# Designing an antibody Fv against SufE

The target is the bacterial cysteine desulfuration protein SufE: MQTLEEKKTELTAKLKQIPNKDERLKFIIEQGKAMPPMADKFKIDQFLVKGCISKAWLFPQLKDGRILFHADSEAMIVKGIIAILLQVYSEATPEEVLQEDGSFLADVGVTEHLSMNRRNGLANVLKMIQAYATAFKAQS

The starting Fv, with each chain numbered sequentially: VH: QVQLQESGPGLVKPSETLSLTCTVSGFTSSNALRHWVRQAPGKGLEWLGVILVNDVTVYNTPFTSRLTISVDTSKNQFSLKLSSVTAADTAVYYCARLELKFNWHWGQGTLVTVSS VL: EIVLTQSPDFQSVTPKEKVTITCRASQSVYSNLHWYQQKPDQSPKLLIKHASTLVSGIPSRFSGSGSGTDFTLTINSLEAEDAATYYCQQSNTLPYTFGQGTKLEIK

Here is the predicted structure of the unmutated complex.
Amino acid sequence: MQTLEEKKTELTAKLKQIPNKDERLKFIIEQGKAMPPMADKFKIDQFLVKGCISKAWLFPQLKDGRILFHADSEAMIVKGIIAILLQVYSEATPEEVLQEDGSFLADVGVTEHLSMNRRNGLANVLKMIQAYATAFKAQS
Amino acid sequence: QVQLQESGPGLVKPSETLSLTCTVSGFTSSNALRHWVRQAPGKGLEWLGVILVNDVTVYNTPFTSRLTISVDTSKNQFSLKLSSVTAADTAVYYCARLELKFNWHWGQGTLVTVSS
Amino acid sequence: EIVLTQSPDFQSVTPKEKVTITCRASQSVYSNLHWYQQKPDQSPKLLIKHASTLVSGIPSRFSGSGSGTDFTLTINSLEAEDAATYYCQQSNTLPYTFGQGTKLEIK
């Protein structure tokens, strides 16, 4: 099982090899399309990311001491960015999640594709990820 | 050492808002999670919700439109508000803190009756 | 939502005998399943955490087993003070959910 840091390093290297903004946007959209859609029964207010203009949902499970995150969104760019986040955060321990603030997204140019309102929505996704990790850490 | 006590009105009129406060005393951890649970007379336990770090809340599905949980760290208190109550909301209400290593501290519970 | 179904709902038991209570989850909760005892007019008391870990101060006659979807609480020589209602509860995800409860009485 790869650590969060190992997954982040691999993903960062892949993203830095993308030659321009247009190809990066294409990559982000492809990640969103590859993420399985969330079943409608989980698209409820409880899992809704607060403060997002486009609806997005985030649903966690604790599996063998690691957090499995599931997500979906009505906006494909948002879904793509969440898919990139989850490649790093999902299947990580609560401790690993809590040590990662998500700043790598800006470092690899992903946030350049977001309006200011969508950047605020991304901050709320990260806030929810941190809050869930804190809740699951209490179980250890 | 750590003690929790629920307080608030024991009688609430239908359609109004049920409001309770949990006061925490003794030594506490900053990592504690603050839960509300209820139990209707003769019925089972029903988890209502939790307030997490950064004021992120998670509510049980039937309550997402009516429930608000909040914290006042300066008073070492956290609170429950349940709007638009009916007789079905009559229950004993418990506050609870979950600390590291799955260590629970429960209040003694307070009966709230919804009646005109 | 993860539904927890306990069996039986009610059981009348002779002292000194072995009691078994089951909990079935509607989907895997791995080992994130906990058992509580509640006596009349009292708050719930945690007995077993993470399927099988006995909580400090709980008598060794209590034990838990299982993983995934099927879990068992065992009382291995019933005592009169064990008359109570028993609940399973999952913490695999939020919201937490409880089973419907098993009321245990002494013959």
């Amino acid at each position: 099982m790869q650590t969060l840091e190992e997954k982040k390093t691999e993903l960062t290297a892949k993203l830095k090899q993308i030659p321009n903004k247009d190809e990066r946007l294409k990559f982000i959209i492809e990640q969103g399309k590859a993420m399985p859609p969330m079943a409608d029964k989980f698209k409820i207010d409880q899992f809704l990311v607060k403060g997002c203009i486009s609806k997005a949902w985030l649903f966690p499970q604790l599996k063998d001491g690691r957090i499995l995150f599931h997500a979906d969104s009505e906006a494909m760019i948002v879904k793509g960015i969440i898919a990139i986040l989850l490649q790093v955060y999902s299947e990580a321990t609560p401790e690993e999640v809590l040590q990662e603030d998500g700043s790598f997204l800006a470092d690899v140019g992903v946030t350049e594709h977001l309006s200011m309102n969508r950047r605020n929505g991304l901050a709320n996704v990260l806030k929810m990820i941190q809050a869930y990790a804190t809740a699951f850490k209490a179980q250890s | 050492q750590v003690q929790l006590q629920e307080s608030g009105p024991g009688l609430v009129k239908p359609s109004e808002t049920l409001s309770l406060t949990c006061t925490v005393s003794g030594f506490t951890s900053s990592n504690a999670l603050r839960h509300w649970v209820r139990q209707a007379p003769g019925k089972g336990l029903e988890w209502l919700g939790v307030i997490l770090v950064n004021d992120v809340t998670v509510y049980n599905t039937p309550f997402t439109s009516r429930l608000t949980i909040s914290v006042d760290t300066s008073k070492n208190q956290f609170s429950l508000k349940l709007s638009s109550v009916t007789a079905a909301d009559t229950a004993v209400y418990y506050c609870a803190r979950l600390e590291l290593k799955f260590n629970w501290h429960w209040g003694q519970g307070t009966l709230v009756t919804v009646s005109s | 939502e993860i539904v927890l179904t306990q069996s039986p709902d009610f059981q009348s038991v002779t002292p000194k005998e072995k009691v078994t209570i089951t909990c079935r989850a509607s989907q895997s909760v791995y080992s994130n399943l906990h058992w509580y005892q509640q006596k009349p007019d009292q708050s719930p008391k945690l007995l077993i955490k993470h399927a099988s870990t006995l909580v400090s101060g709980i008598p060794s006659r209590f034990s838990g087993s299982g993983s995934g979807t099927d879990f068992t609480l065992t009382i291995n020589s019933l005592e009169a003070e064990d008359a109570a209602t028993y609940y399973c509860q999952q913490s695999n995800t939020l919201p937490y959910t409880f089973g419907q409860g098993t009321k245990l009485e002494i013959k």

Every structure and binding outcome here comes from computation rather than measurement.

## Trial 1

Will SufE be bound less tightly after VH K101S/VL Y30E?

Prediction: Yes, less tightly. In the starting design, VH K101 forms a backbone hydrogen bond with target A138, and VL Y30 rests against target K63. Glutamate might seem a natural partner for that lysine, but the variant cannot be placed reliably, so contacts cannot explain the loss. The starting design remains the template.

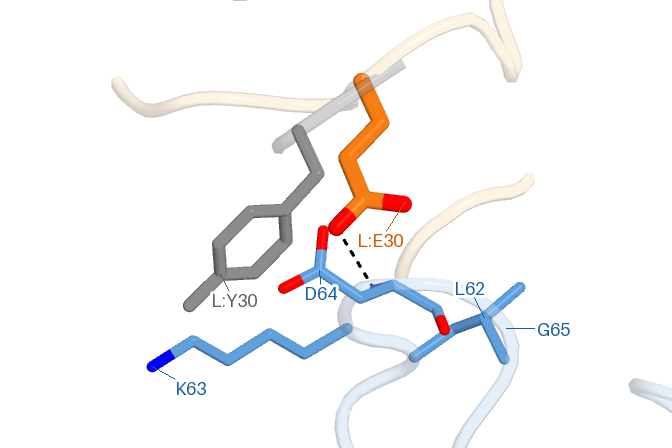
VL Y30E near target L62, K63, D64 and G65, with the old side chain gray, the new one orange and target residues blue. Throughout, dashed lines are the polar contacts of just the one model drawn; the description keeps to bonds found in a majority of the models.

## Trial 2

Does VH K101F/VL Y96E enhance binding to SufE?

Prediction: No, it reduces binding. VL Y96 hydrogen-bonds to target Q139 in the template. A shorter, charged glutamate may serve poorly there, or phenylalanine may crowd the loop near target A138. Without a dependable model of the complex, both remain guesses.

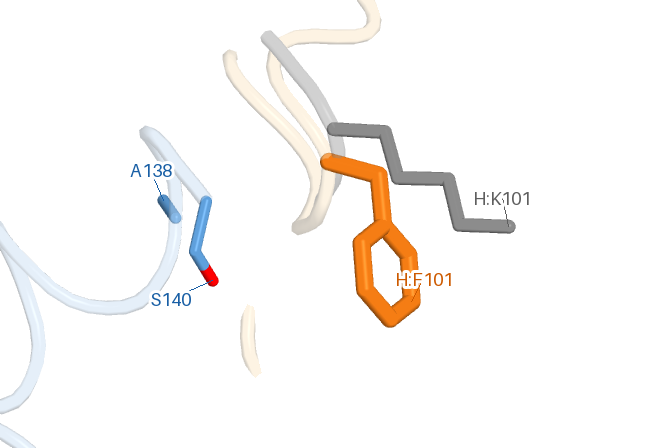
VH K101F, overlaid on the template's pose, beside target A138 and S140.

## Trial 3

Does the VH K101T/VH F102D/VL P95H variant gain or lose affinity?

Prediction: It loses affinity. The changes remove the VH F102 ring from target Q139 and the VL P95 ring from target Q46. Aspartate probably cannot replace the broad aromatic surface, but the new binding geometry is uncertain and no single change can be blamed.

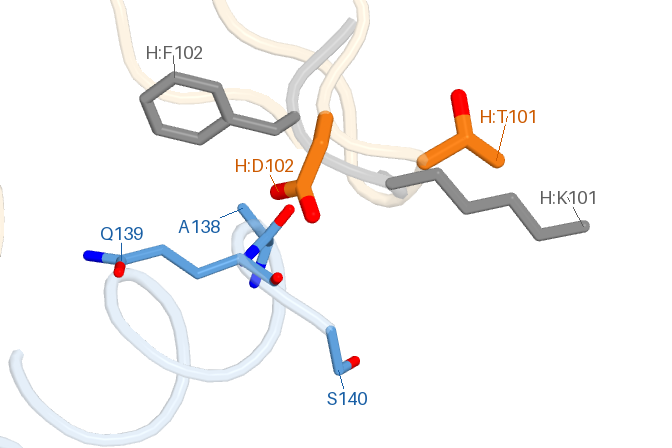
VH F102D/VH K101T, overlaid on the template's pose, near target A138, Q139 and S140.

## Trial 4

Will VH L98R loosen the hold on SufE?

Prediction: Yes, the hold is looser. VH L98, in CDR-H3, only grazes target A138. No reliable pose emerges for the arginine variant; a plausible reading is that a long, charged side chain is hard to accommodate so close to a nonpolar patch.

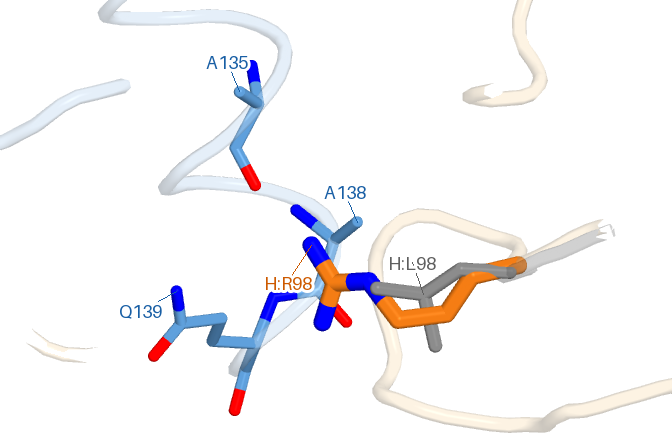
VH L98R, overlaid on the template's pose, near target A135, A138 and Q139.

## Trial 5

Does VH V58N/VH Y59Q/VL Y30N improve binding?

Prediction: No, it weakens binding. In CDR-H2, VH V58 lightly touches target Q46 and Y132, and VH Y59 brushes the same glutamine. The new amides offer less nonpolar surface, which may matter, but the modelled complex is too uncertain to tell.

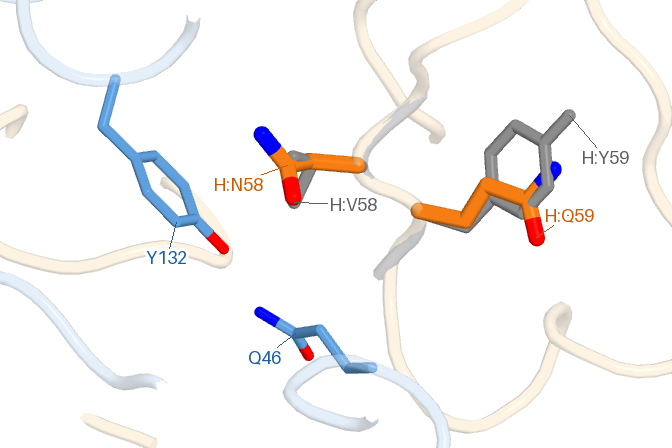
VH V58N/VH Y59Q, overlaid on the template's pose, beside target Q46 and Y132.

## Trial 6

Is affinity gained or lost with VH L100E/VL Y30G?

Prediction: It is gained, and this variant becomes the template. Both sites actually give up contact: VH E100 only skims target K137, where leucine packed, and VL G30 leaves target K63.

Elsewhere, VH L52 reaches target Y132, VH V56 meets target M128, and VH N54 bonds to the backbone of target K127, while hydrogen bonds from VH T61, VL N32 and VL S91 disappear. The Fv may be settling CDR-H2 more snugly against the target helix, though neither change can be credited alone.

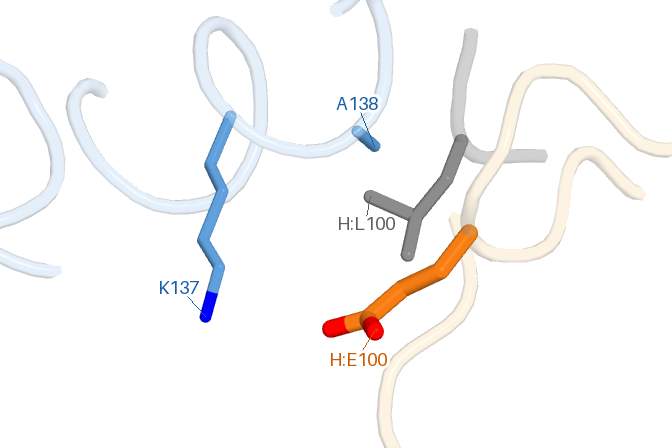
VH L100E beside target K137 and A138.

## Trial 7

Will the target be held less tightly after VL P95L?

Prediction: No, far more tightly, and the change is carried forward. In the current template, this CDR-L3 proline has no lasting contact, whereas leucine lies against target Q46. VH T61 and VL S91 regain hydrogen bonds to target Q46 and Q139 respectively, although the serine loses its packing, and VH N31 meets target T134. Leucine's longer reach and freer backbone probably help seat both chains.

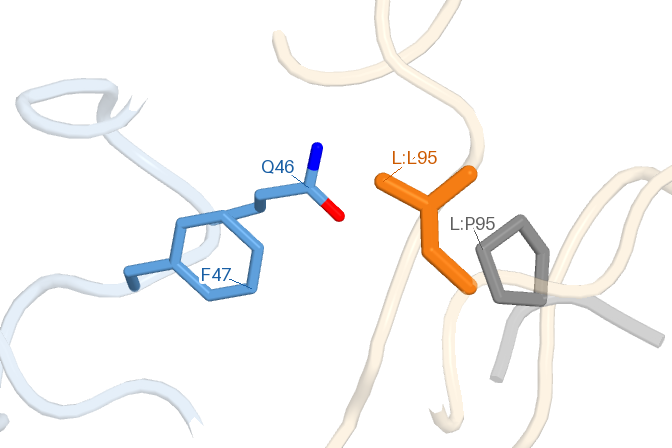
VL P95L beside target Q46 and F47.

## Trial 8

Does VH L52W/VH F102Y/VL L94F strengthen binding?

Prediction: No, it greatly reduces binding. Locally, the larger residues look productive: VH W52 and VH Y102 add hydrogen bonds to the target backbone at A131 and A138, and VL F94 reaches target P60. However, VH N54 loses contacts with target K127 and Q130, and VH V56 leaves target Y132. The added bulk may prop CDR-H2 away from the helix.

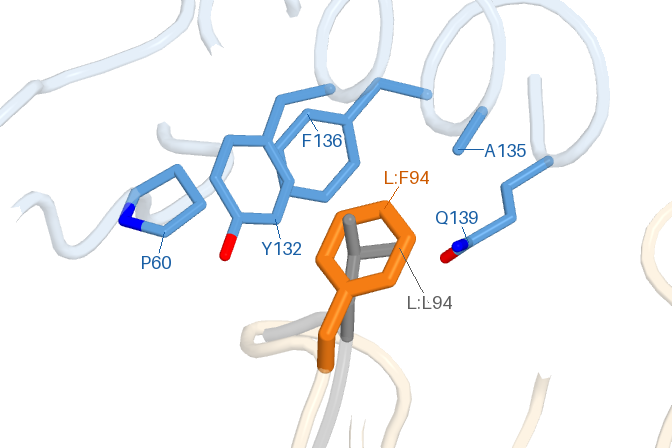
VL L94F among target P60, Y132, A135, F136 and Q139.

## Trial 9

Does the VH K101D/VL N32W/VL N92Y variant gain or lose affinity?

Prediction: It loses a great deal. VL W32 now presses against target L62 and S140, and VL Y92 reaches target K63 but gives up asparagine's side-chain bond to the target backbone. VH D101 loses the backbone bond with target A138, and bonds from VH N54 and VH T61 also vanish. The extra aromatic contact apparently cannot offset a poorer overall fit.

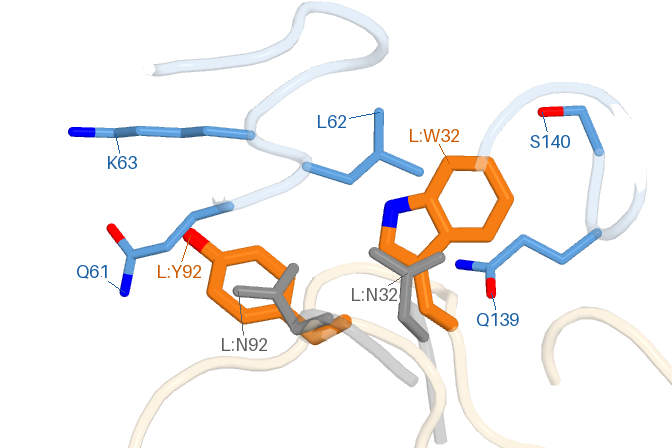
VL N92Y/VL N32W near target Q61, L62, K63, Q139 and S140.

## Trial 10

Will SufE be bound less tightly after VL L95R?

Prediction: Yes, less tightly, so leucine stays. Arginine only brushes target Q46 and F47, where leucine sat firmly on the glutamine. VH T61 and VL N92 lose hydrogen bonds, although VH L33 gains contact with target A138. Together with trial 7, this suggests that the position rewards nonpolar packing more than length alone.

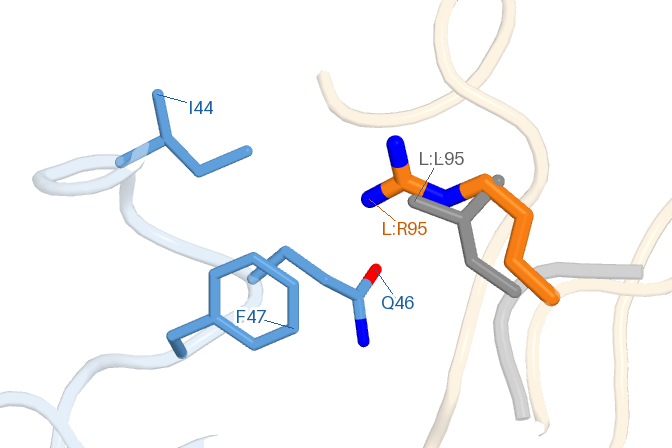
VL L95R near target I44, Q46 and F47.

## Trial 11

Does VH V58L/VL T93S/VL Y96L enhance binding?

Prediction: Yes, it enhances binding, and the variant becomes the template. VH L58 nestles against target F47 and Y132, an aromatic patch that valine hardly reached. VL S93 gives up target F59, VL L96 cannot keep tyrosine's hydrogen bond to target Q139, and bonds from VH T61, VL S91 and VL N92 also go. Better nonpolar packing, including VH L33 on target A138, may outweigh these losses, but the changes are not tested separately.

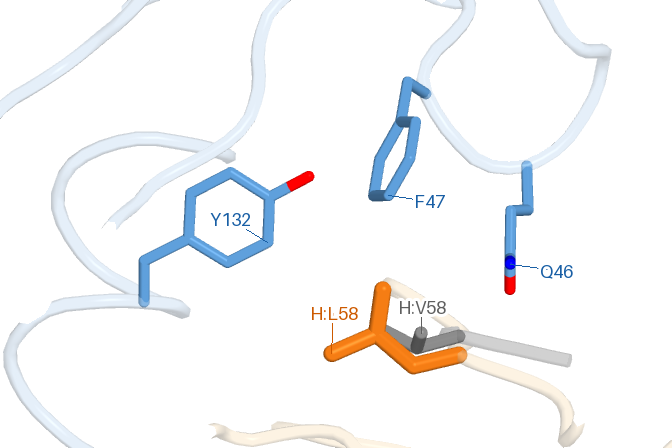
VH V58L beside target Q46, F47 and Y132.

## Trial 12

Does affinity rise or fall with VH E100W/VL L94I?

Prediction: Neither; it is about the same, and the template is kept. Tryptophan spreads over target T134, K137 and A138, where glutamate made little contact. VL I94 trades target A135 for P60, and VH V56 slips off target Y132. Gains and losses may simply cancel.

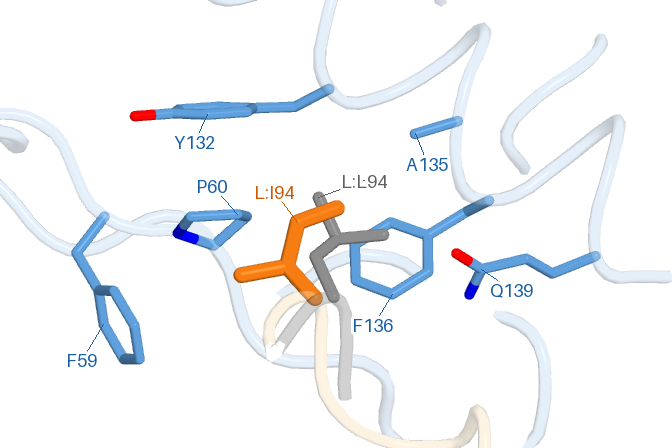
VL L94I among target F59, P60, Y132, A135, F136 and Q139.

## Trial 13

Will VH N54E/VH K101M loosen the hold on the target?

Prediction: Yes, the hold is looser. VH N54 lies against target K127 and bonds to its backbone; glutamate, which lacks an amide donor, makes no stable contact. VH V53 shifts from target T134 to K127, and VH D55 gains a salt bridge to that lysine. Since VH M101 touches as lightly as its predecessor, losing the asparagine is the likelier cause.

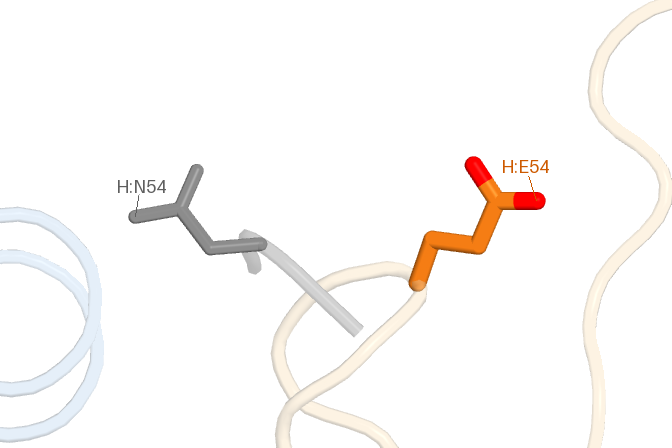
VH N54E, with the old binder overlaid on the new pose and no target residue close enough to draw.

## Trial 14

Does VH L52V improve binding to SufE?

Prediction: No, it reduces binding. Leucine spans target A131, Y132 and A135, whereas valine touches target A131 and T134. Its neighbours VH V53 and VH V56 also lose packing on the helix. The shorter, beta-branched side chain seems to unsettle the fit of CDR-H2.

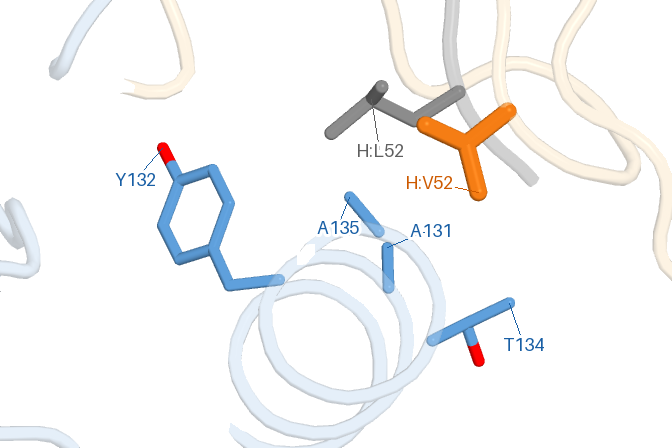
VH L52V against target A131, Y132, T134 and A135.

## Trial 15

Does the VH E99A/VH K101G/VL N32H variant gain or lose affinity?

Prediction: Neither; affinity is essentially unchanged, and the template stands. The trimmed CDR-H3 positions still just graze target A138, suggesting that their side chains contribute little here. VL H32 gains packing on target L62, and VH L98 on target Q139, without net benefit.

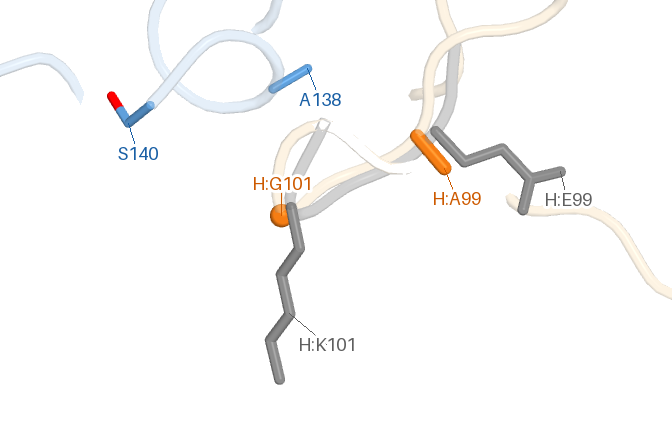
VH K101G/VH E99A near target A138 and S140.

## Trial 16

Will SufE be bound less tightly after VL N92I?

Prediction: No, about equally tightly, so the change is not kept. Isoleucine rests on target L62, which the template's asparagine only brushes. Extra nonpolar contact at this spot appears to add little.

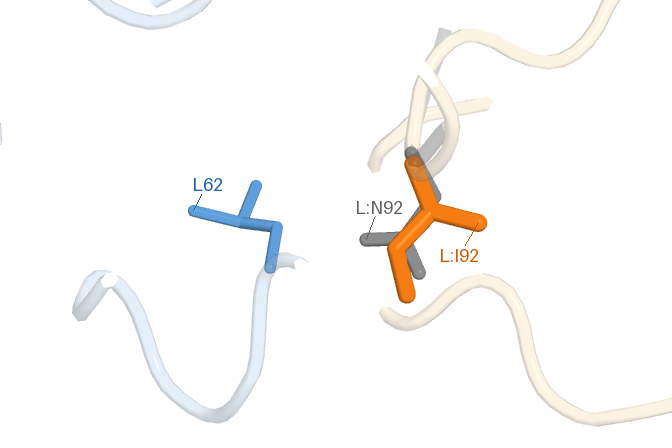
VL N92I beside target L62.

## What SufE wants from a binder

The best design comes from trial 11 and is predicted to bind far better than the start. It carries VH V58L/L100E and VL Y30G/T93S/P95L/Y96L.

Its sequence: VH: QVQLQESGPGLVKPSETLSLTCTVSGFTSSNALRHWVRQAPGKGLEWLGVILVNDVTLYNTPFTSRLTISVDTSKNQFSLKLSSVTAADTAVYYCARLEEKFNWHWGQGTLVTVSS VL: EIVLTQSPDFQSVTPKEKVTITCRASQSVGSNLHWYQQKPDQSPKLLIKHASTLVSGIPSRFSGSGSGTDFTLTINSLEAEDAATYYCQQSNSLLLTFGQGTKLEIK

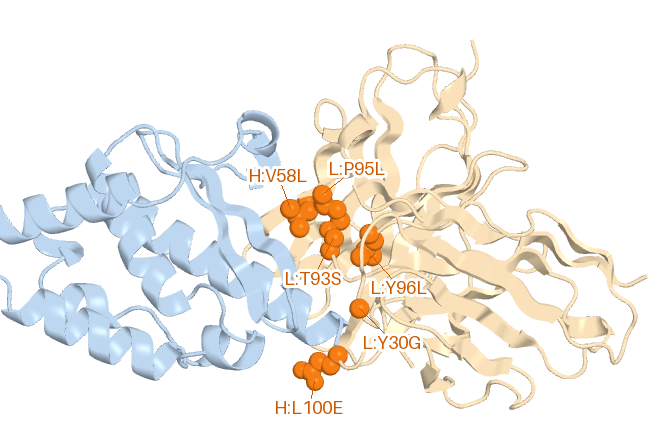
The final complex, with SufE pale blue, the Fv pale orange and side chains that differ from the start as orange spheres.

The predictions favor medium-sized aliphatic side chains along the target helix from K127 to Q139. VH L33, L52, V53 and V56 cover its alanine-rich face, VL L94 meets target Y132, A135 and F136, and VH L58 bridges target F47 and Y132. Leucine is also preferred at VL position 95, although its packing on target Q46 is not among the final model's main contacts.

Polar anchors frame this core. The small amide of VH N54 bonds to target K127, and VL H50 to target Q139. The backbones of VH Y59, VH F102 and VL S91 bond to target Q46, A138 and Q139 respectively.

The predictions disfavor arginine at VH position 98 or VL position 95, and shortening VH L52 to valine. Combined changes also caution against glutamate at VH position 54 and against adding several large aromatics at once, since their new contacts can come at the expense of existing ones.